User: How can a nanobody grip a surface made largely of loops and helix ends, where exposed backbone and small nonpolar side chains lie among acidic ones? The target is a response regulatory domain-containing protein from Comamonadaceae, possibly just one domain of it.

Target: MSLRLMIVDDSRMSRLILQGLILQTHPQWTIVHASSGEEALQLVRENPVDLVSMDFNMAGMNGLEAALALREILPAVPIAILTANVQAAVQGRIEEAGMVFIAKPITASAAAQLAALAGA

Starting nanobody: QWQLVESGGGLVQAGGSLRLSCTASGFTGSFGNVGWYRQTAGNEREWVAFIMYNGVARYADSVKGRFTISRDNAKNTVYLQMNSLKPEDTAVYYCAAAIRGRPSEYHWGQGTPVTVSS

Predicted starting complex, target first:
Amino acid sequence: MSLRLMIVDDSRMSRLILQGLILQTHPQWTIVHASSGEEALQLVRENPVDLVSMDFNMAGMNGLEAALALREILPAVPIAILTANVQAAVQGRIEEAGMVFIAKPITASAAAQLAALAGA
Amino acid sequence: QWQLVESGGGLVQAGGSLRLSCTASGFTGSFGNVGWYRQTAGNEREWVAFIMYNGVARYADSVKGRFTISRDNAKNTVYLQMNSLKPEDTAVYYCAAAIRGRPSEYHWGQGTPVTVSS
Repeated sequence: MSLRLMIVDDSRMSRLILQGLILQTHPQWTIVHASSGEEALQLVRENPVDLVSMDFNMAGMNGLEAALALREILPAVPIAILTANVQAAVQGRIEEAGMVFIAKPITASAAAQLAALAGA
Repeated sequence: QWQLVESGGGLVQAGGSLRLSCTASGFTGSFGNVGWYRQTAGNEREWVAFIMYNGVARYADSVKGRFTISRDNAKNTVYLQMNSLKPEDTAVYYCAAAIRGRPSEYHWGQGTPVTVSS
């Protein structure tokens, strides 16, 4: 059984790093890439995903805006917002929106926190 | 294959409390993530609270401090304890739940009406 993880980040390098870390411990998972919030919304309408990793700082639709829109389509799917901004106020806004905060940088620990949200 | 059964709604005076339940029946696996939503006439459903299988809970600002979501994984049941109820909390309350490990395969309950009178 393969879970579908969507990684949303406008940095290709960041997506590849996170993919690599996830596949080290979950080689059976399917990774879906999106380079923007807009692309993420388009992709899930065609093929739902089981877990979302969402970068906070993106051009156009920011990560929190994108996560809120995804929640309307995928009401039981966990959404993690990854950011280097560790201020309590930013973390609070993310968590008050029903999302999970994960601190960057993208490390094995961050990947493990993300994977745990799928109940793996 | 399986169904959600919501219960615990009703009429209560402002300042009162209600406990809603969302239980899976006809189900042999583990109950996964669960969200509570509410809807008033003429409006879209509004997110209220979310709880993951591991117990991590999140709340909308409008209910934070008054509502508590909890789960009993052995019974495949999620509870929404609603305290200090206000007339603004009047709505039909719905749960959306998934099987553990398959969050994109979710079901909605049929809803339980809650009326808070002043």

Expert: It has to match the shape while offering partners to the polar groups it covers. Every structure and outcome here is computed, and none is a laboratory measurement. Numbering runs sequentially along each chain, not by an antibody scheme. Each trial changes the parent, the best binder so far.

User: What does Asn33Leu + Arg102Leu do? Asn33 in CDR1 hydrogen-bonds to the backbone of target Ala76, while Arg102 in CDR3 grazes target Met1 and Asp50.

Expert: Predicted binding is weaker, with no reliable placement of the binder. Leucine cannot make asparagine's hydrogen bond, but either change could be responsible.

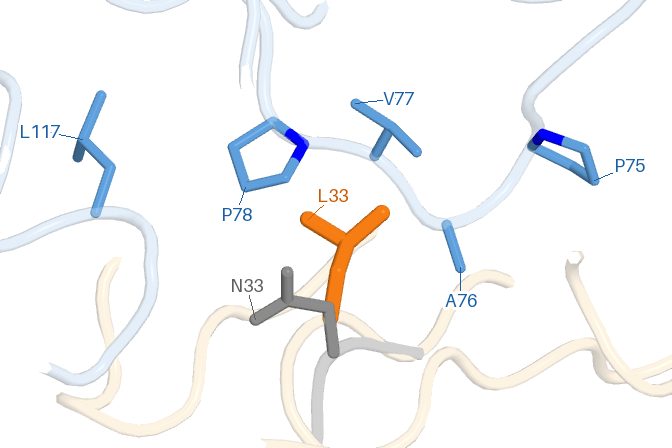
Asn33Leu overlaid on the parent's pose, old side chain gray and new orange, with target Pro75 through Pro78 and Leu117 in blue. Each close-up shows one of several predicted models, with close polar atoms joined by dashes; only those that persist from model to model count as bonds in the text.

User: Ser104 in CDR3 touches target Pro48 and hydrogen-bonds to Asp50. What about Ser104Phe?

Expert: The change is computed to be unfavorable, and the pose is uncertain. Losing the hydroxyl and adding bulk beside a carboxylate probably both hurt.

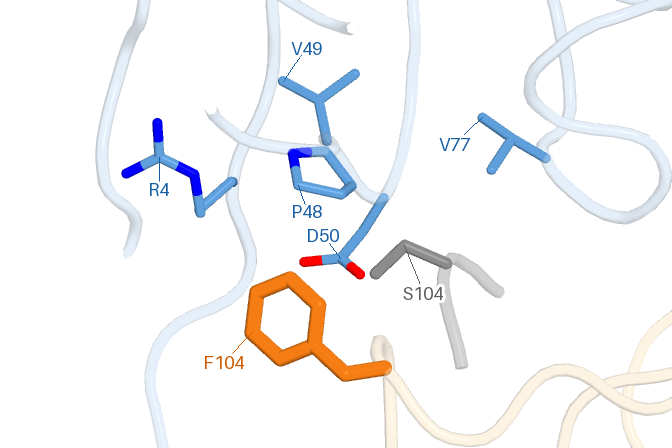
Ser104Phe overlaid on the parent's pose, near target Pro48, Val49 and Asp50.

User: And Arg58Asn? This CDR2 arginine lies against target Glu95 and Gly98, forming a salt bridge with the glutamate.

Expert: Predicted binding is stronger, making this the parent. Asn58 holds no lasting contact, so the contacts don't explain the gain.

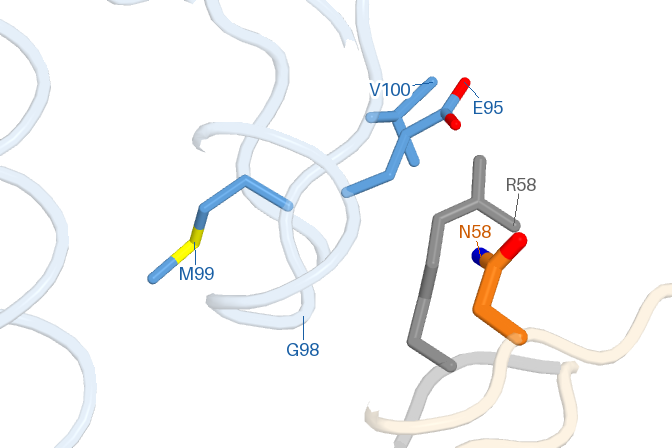
Arg58Asn beside target Glu95, Gly98, Met99 and Val100.

User: What about Asn58Phe + Pro103Ala? The asparagine has no steady partner, and Pro103 in CDR3 rests on target Asp50, Val77 and Pro78.

Expert: The pair is computed to be favorable and is carried forward. Phe58 covers target Glu95, Gly98 and Val100. Ala103 touches target Asp50 and Val77, and its backbone hydrogen-bonds to that aspartate. Either could contribute.

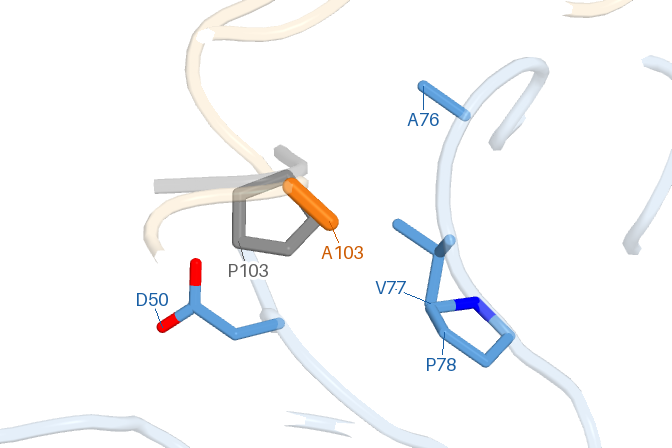
Pro103Ala with target Asp50, Val77 and Pro78.

User: Met52 in CDR2 contacts target Leu117. Tyr106 in CDR3 leans on target Pro75 and hydrogen-bonds to the Ile73 backbone. How does Met52Gly + Tyr106His fare?

Expert: Predicted binding is much weaker, and no dependable pose emerges. Glycine removes a nonpolar side chain and histidine may fall short of tyrosine's hydrogen bond, though their effects can't be separated.

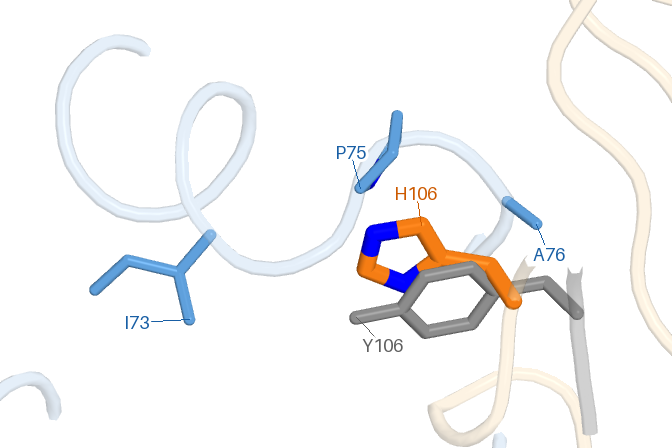
Tyr106His with target Ile73, Pro75 and Ala76.

User: What if Ala103Pro restores the proline, replacing the alanine that meets target Asp50 and Val77?

Expert: That is computed to be unfavorable, so alanine stays. Proline regains target Pro78 but has no backbone NH to donate to Asp50. This isolates a benefit from alanine, probably that hydrogen bond.

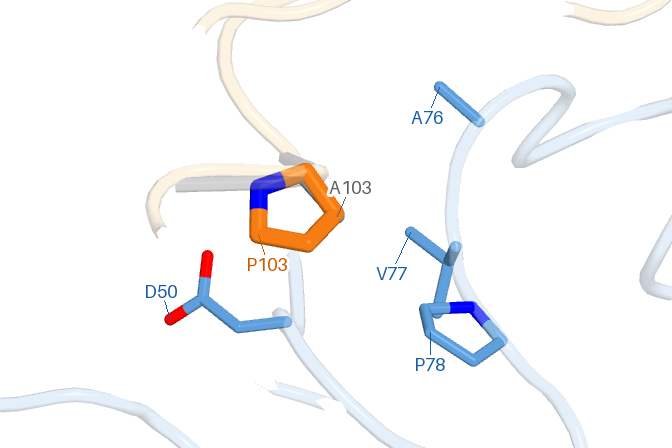
Ala103Pro with target Asp50, Val77 and Pro78.

User: Gly35 in CDR1 only brushes target Pro75. What does Gly35Pro do?

Expert: It gives stronger predicted binding and joins the parent. Pro35 nestles against target Pro75 and Ala76, plausibly filling a small gap. The gain comes although binder Tyr37 loses its contact with target Arg71 and its hydrogen bond to Pro75, and binder Ala96 also leaves that target proline.

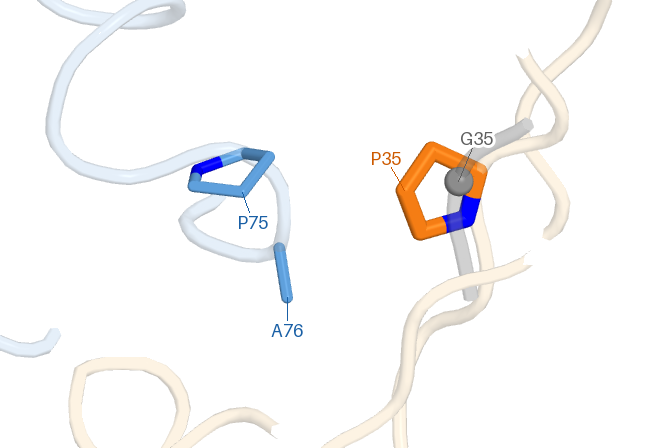
Gly35Pro beside target Pro75 and Ala76.

User: How about Ala103His + Ser104Tyr? Both old residues hydrogen-bond to target Asp50; the alanine also touches target Val77, and the serine Pro48 and Val49.

Expert: Together they are computed to be strongly unfavorable. His103 meets target Ala76, Val77 and Pro78, and Tyr104 meets target Pro48, Val49 and Asp50. Neither keeps a hydrogen bond to the aspartate, and packing apparently can't compensate.

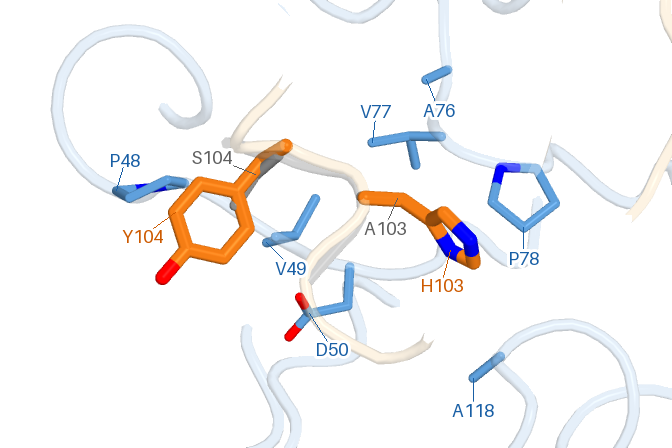
Ala103His + Ser104Tyr with target Pro48 through Asp50 and Ala76 through Pro78.

User: And Asn33Asp, at the residue hydrogen-bonded to the backbone of target Ala76?

Expert: Predicted binding is far weaker, without a convincing pose. Aspartate has a similar shape but, like leucine, lacks a side-chain donor. Its charge may also sit poorly against a backbone carbonyl.

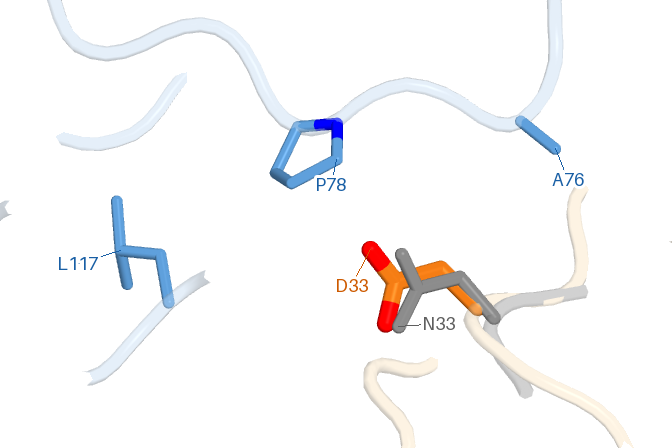
Asn33Asp overlaid on the parent's pose, near target Ala76, Pro78 and Leu117.

User: Tyr53 in CDR2 hydrogen-bonds to the backbone of target Ala116 and touches Leu117 and Gly119. What happens with Tyr53Val?

Expert: It is computed to be very unfavorable. Valine keeps no steady contact, presumably being too short. Elsewhere, binder Trp47 loses target Arg71, and binder Ser104 loses target Val49 and its backbone hydrogen bond to Asp50.

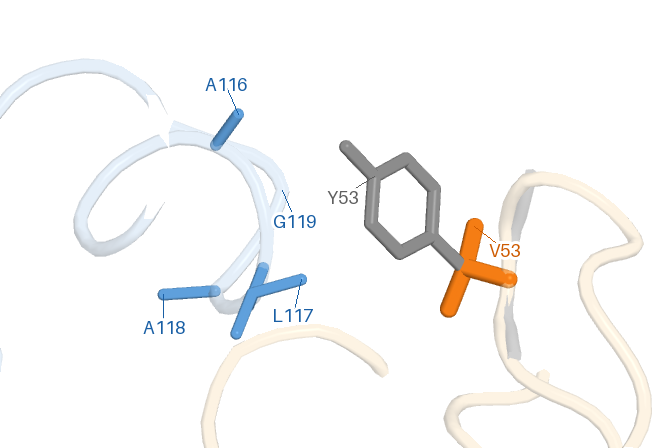
Tyr53Val beside target Ala116 through Gly119.

User: What about Phe58Asp, replacing the ring over target Glu95, Gly98 and Val100?

Expert: Much weaker binding is predicted, and the binder's placement is unresolved. The likely costs are lost nonpolar surface and a negative charge near target Glu95.

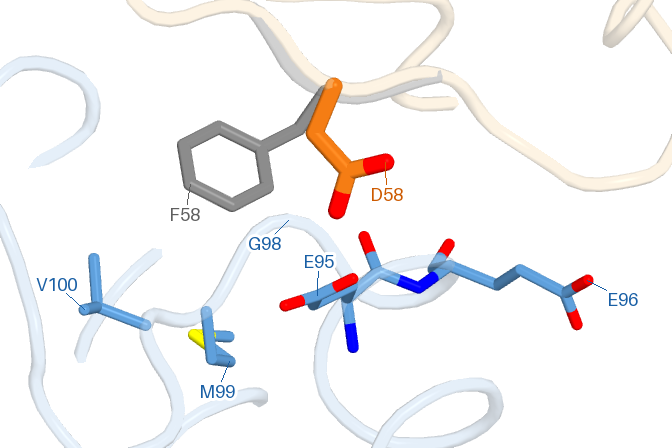
Phe58Asp overlaid on the parent's pose, near target Glu95, Glu96, Gly98 and Val100.

User: Pro35 sits against target Pro75 and Ala76. How does Pro35Leu compare?

Expert: Leucine is computed to be highly unfavorable, with no trustworthy pose. Since proline also beats glycine, the space may suit only a compact side chain, or proline's rigidity may matter.

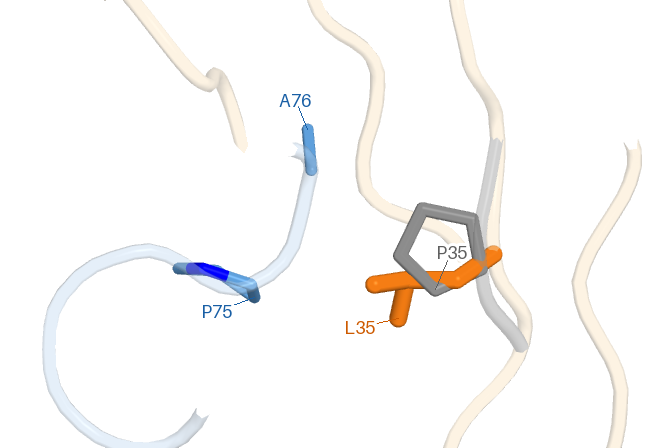
Pro35Leu overlaid on the parent's pose, beside target Pro75 and Ala76.

User: Ala98 in CDR3 has no consistent contact with the target. What does Ala98Ser do?

Expert: Predicted binding is stronger, and the serine is kept. It only skims target Ala76, but binder Met52 gains target Pro78 and binder Phe58 gains target Met99. The benefit may be indirect, through how the binder settles.

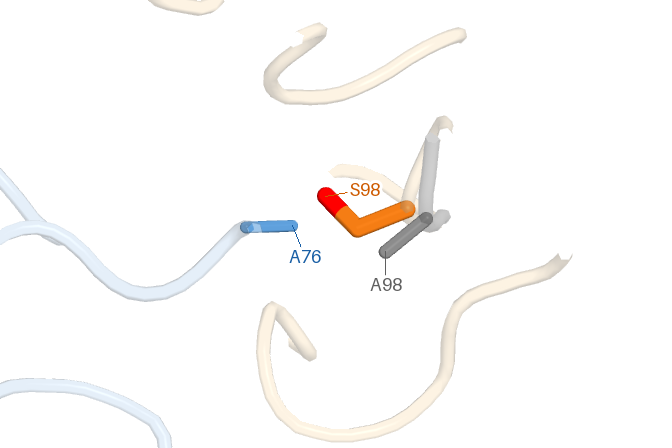
Ala98Ser near target Ala76.

User: With Phe58 now touching target Glu95, Gly98, Met99 and Val100, what about Phe58Ile?

Expert: This is computed to be strongly unfavorable. Isoleucine keeps those contacts except Val100. Binder Asn33 and Phe50 gain packing, but Trp47 loses target Arg71, and Tyr53 loses target Leu117 and its hydrogen bond to Ala116. A branched side chain may seat the interface differently from a flat ring.

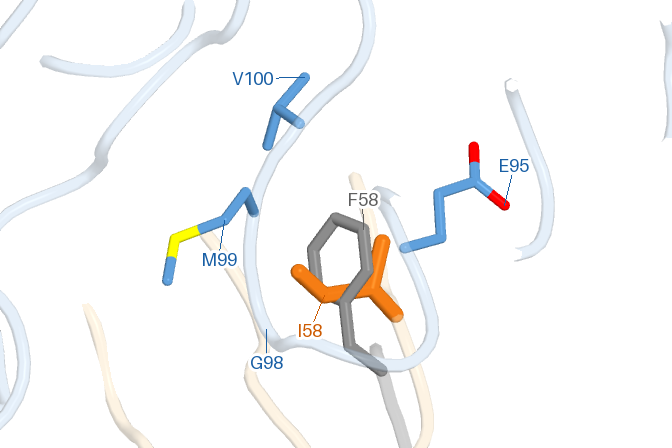
Phe58Ile with target Glu95, Gly98, Met99 and Val100.

User: And Ala103Ile, where alanine touches target Val77 and hydrogen-bonds to Asp50?

Expert: Predicted binding becomes far weaker. Isoleucine retains only Val77, while binder Tyr53, Phe58 and Arg102 lose target Leu117, Met99 and Met1, respectively. Its bulk probably pushes the backbone NH away from the aspartate.

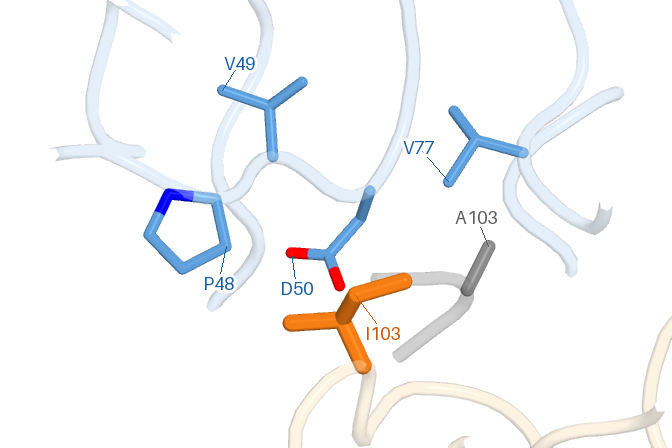
Ala103Ile, with the parent overlaid on the variant's pose, near target Asp50 and Val77.

User: In CDR3, Arg100 touches target Gly119 and hydrogen-bonds to its backbone, while Arg102 contacts target Met1. What does Arg100Asn + Arg102His do?

Expert: The pair is computed to be unfavorable, so the parent stands. His102 touches target Met1, Leu3 and Asp50, hydrogen-bonding to the last. Asn100 has no stable contact, however, and binder Tyr37 loses target Pro75. These losses may outweigh the gains, but neither change is tested alone.

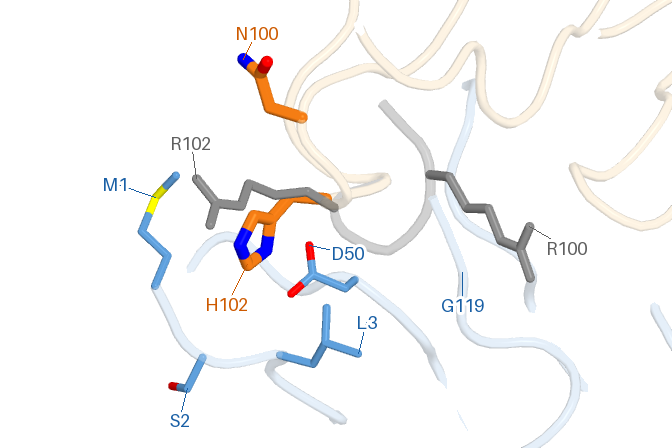
Arg100Asn + Arg102His with target Met1, Leu3, Asp50 and Gly119.

User: Which design ranks highest overall?

Expert: The one carrying Gly35Pro + Arg58Phe + Ala98Ser + Pro103Ala. Its predicted binding is much stronger than the starting design's, and its interface is modelled with confidence.

Sequence: QWQLVESGGGLVQAGGSLRLSCTASGFTGSFGNVPWYRQTAGNEREWVAFIMYNGVAFYADSVKGRFTISRDNAKNTVYLQMNSLKPEDTAVYYCAASIRGRASEYHWGQGTPVTVSS

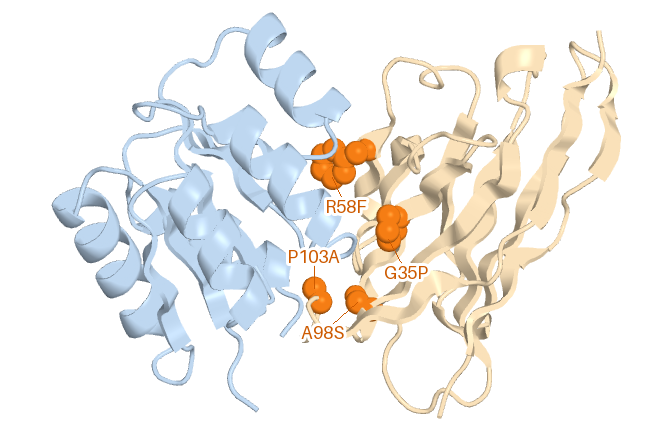
The final complex, target pale blue and binder pale orange, with side chains that differ from the start as orange spheres.

User: What does this target want from a binder?

Expert: The predictions favor close packing around target Pro75 and Ala76, supplied by compact Pro35 and the binder's aromatic Tyr37, Phe50, Tyr106 and Trp108, with Ser98 nearby. They also favor a flat ring at binder position 58, spanning target Glu95 and Gly98 through Val100.

For polar contacts, they favor side chains that reach exposed target backbone: Asn33 to Ala76 and Tyr53 to Ala116. Binder Tyr106 and Arg100 may serve likewise, though they are changed only in pairs. Small residues at binder positions 103 and 104 let backbone NH groups and a serine hydroxyl meet target Asp50.

They disfavor bulky side chains at binder positions 35, 103 and 104, proline at 103, aspartate at 33 or 58, and branched aliphatic replacements for the rings at 53 and 58.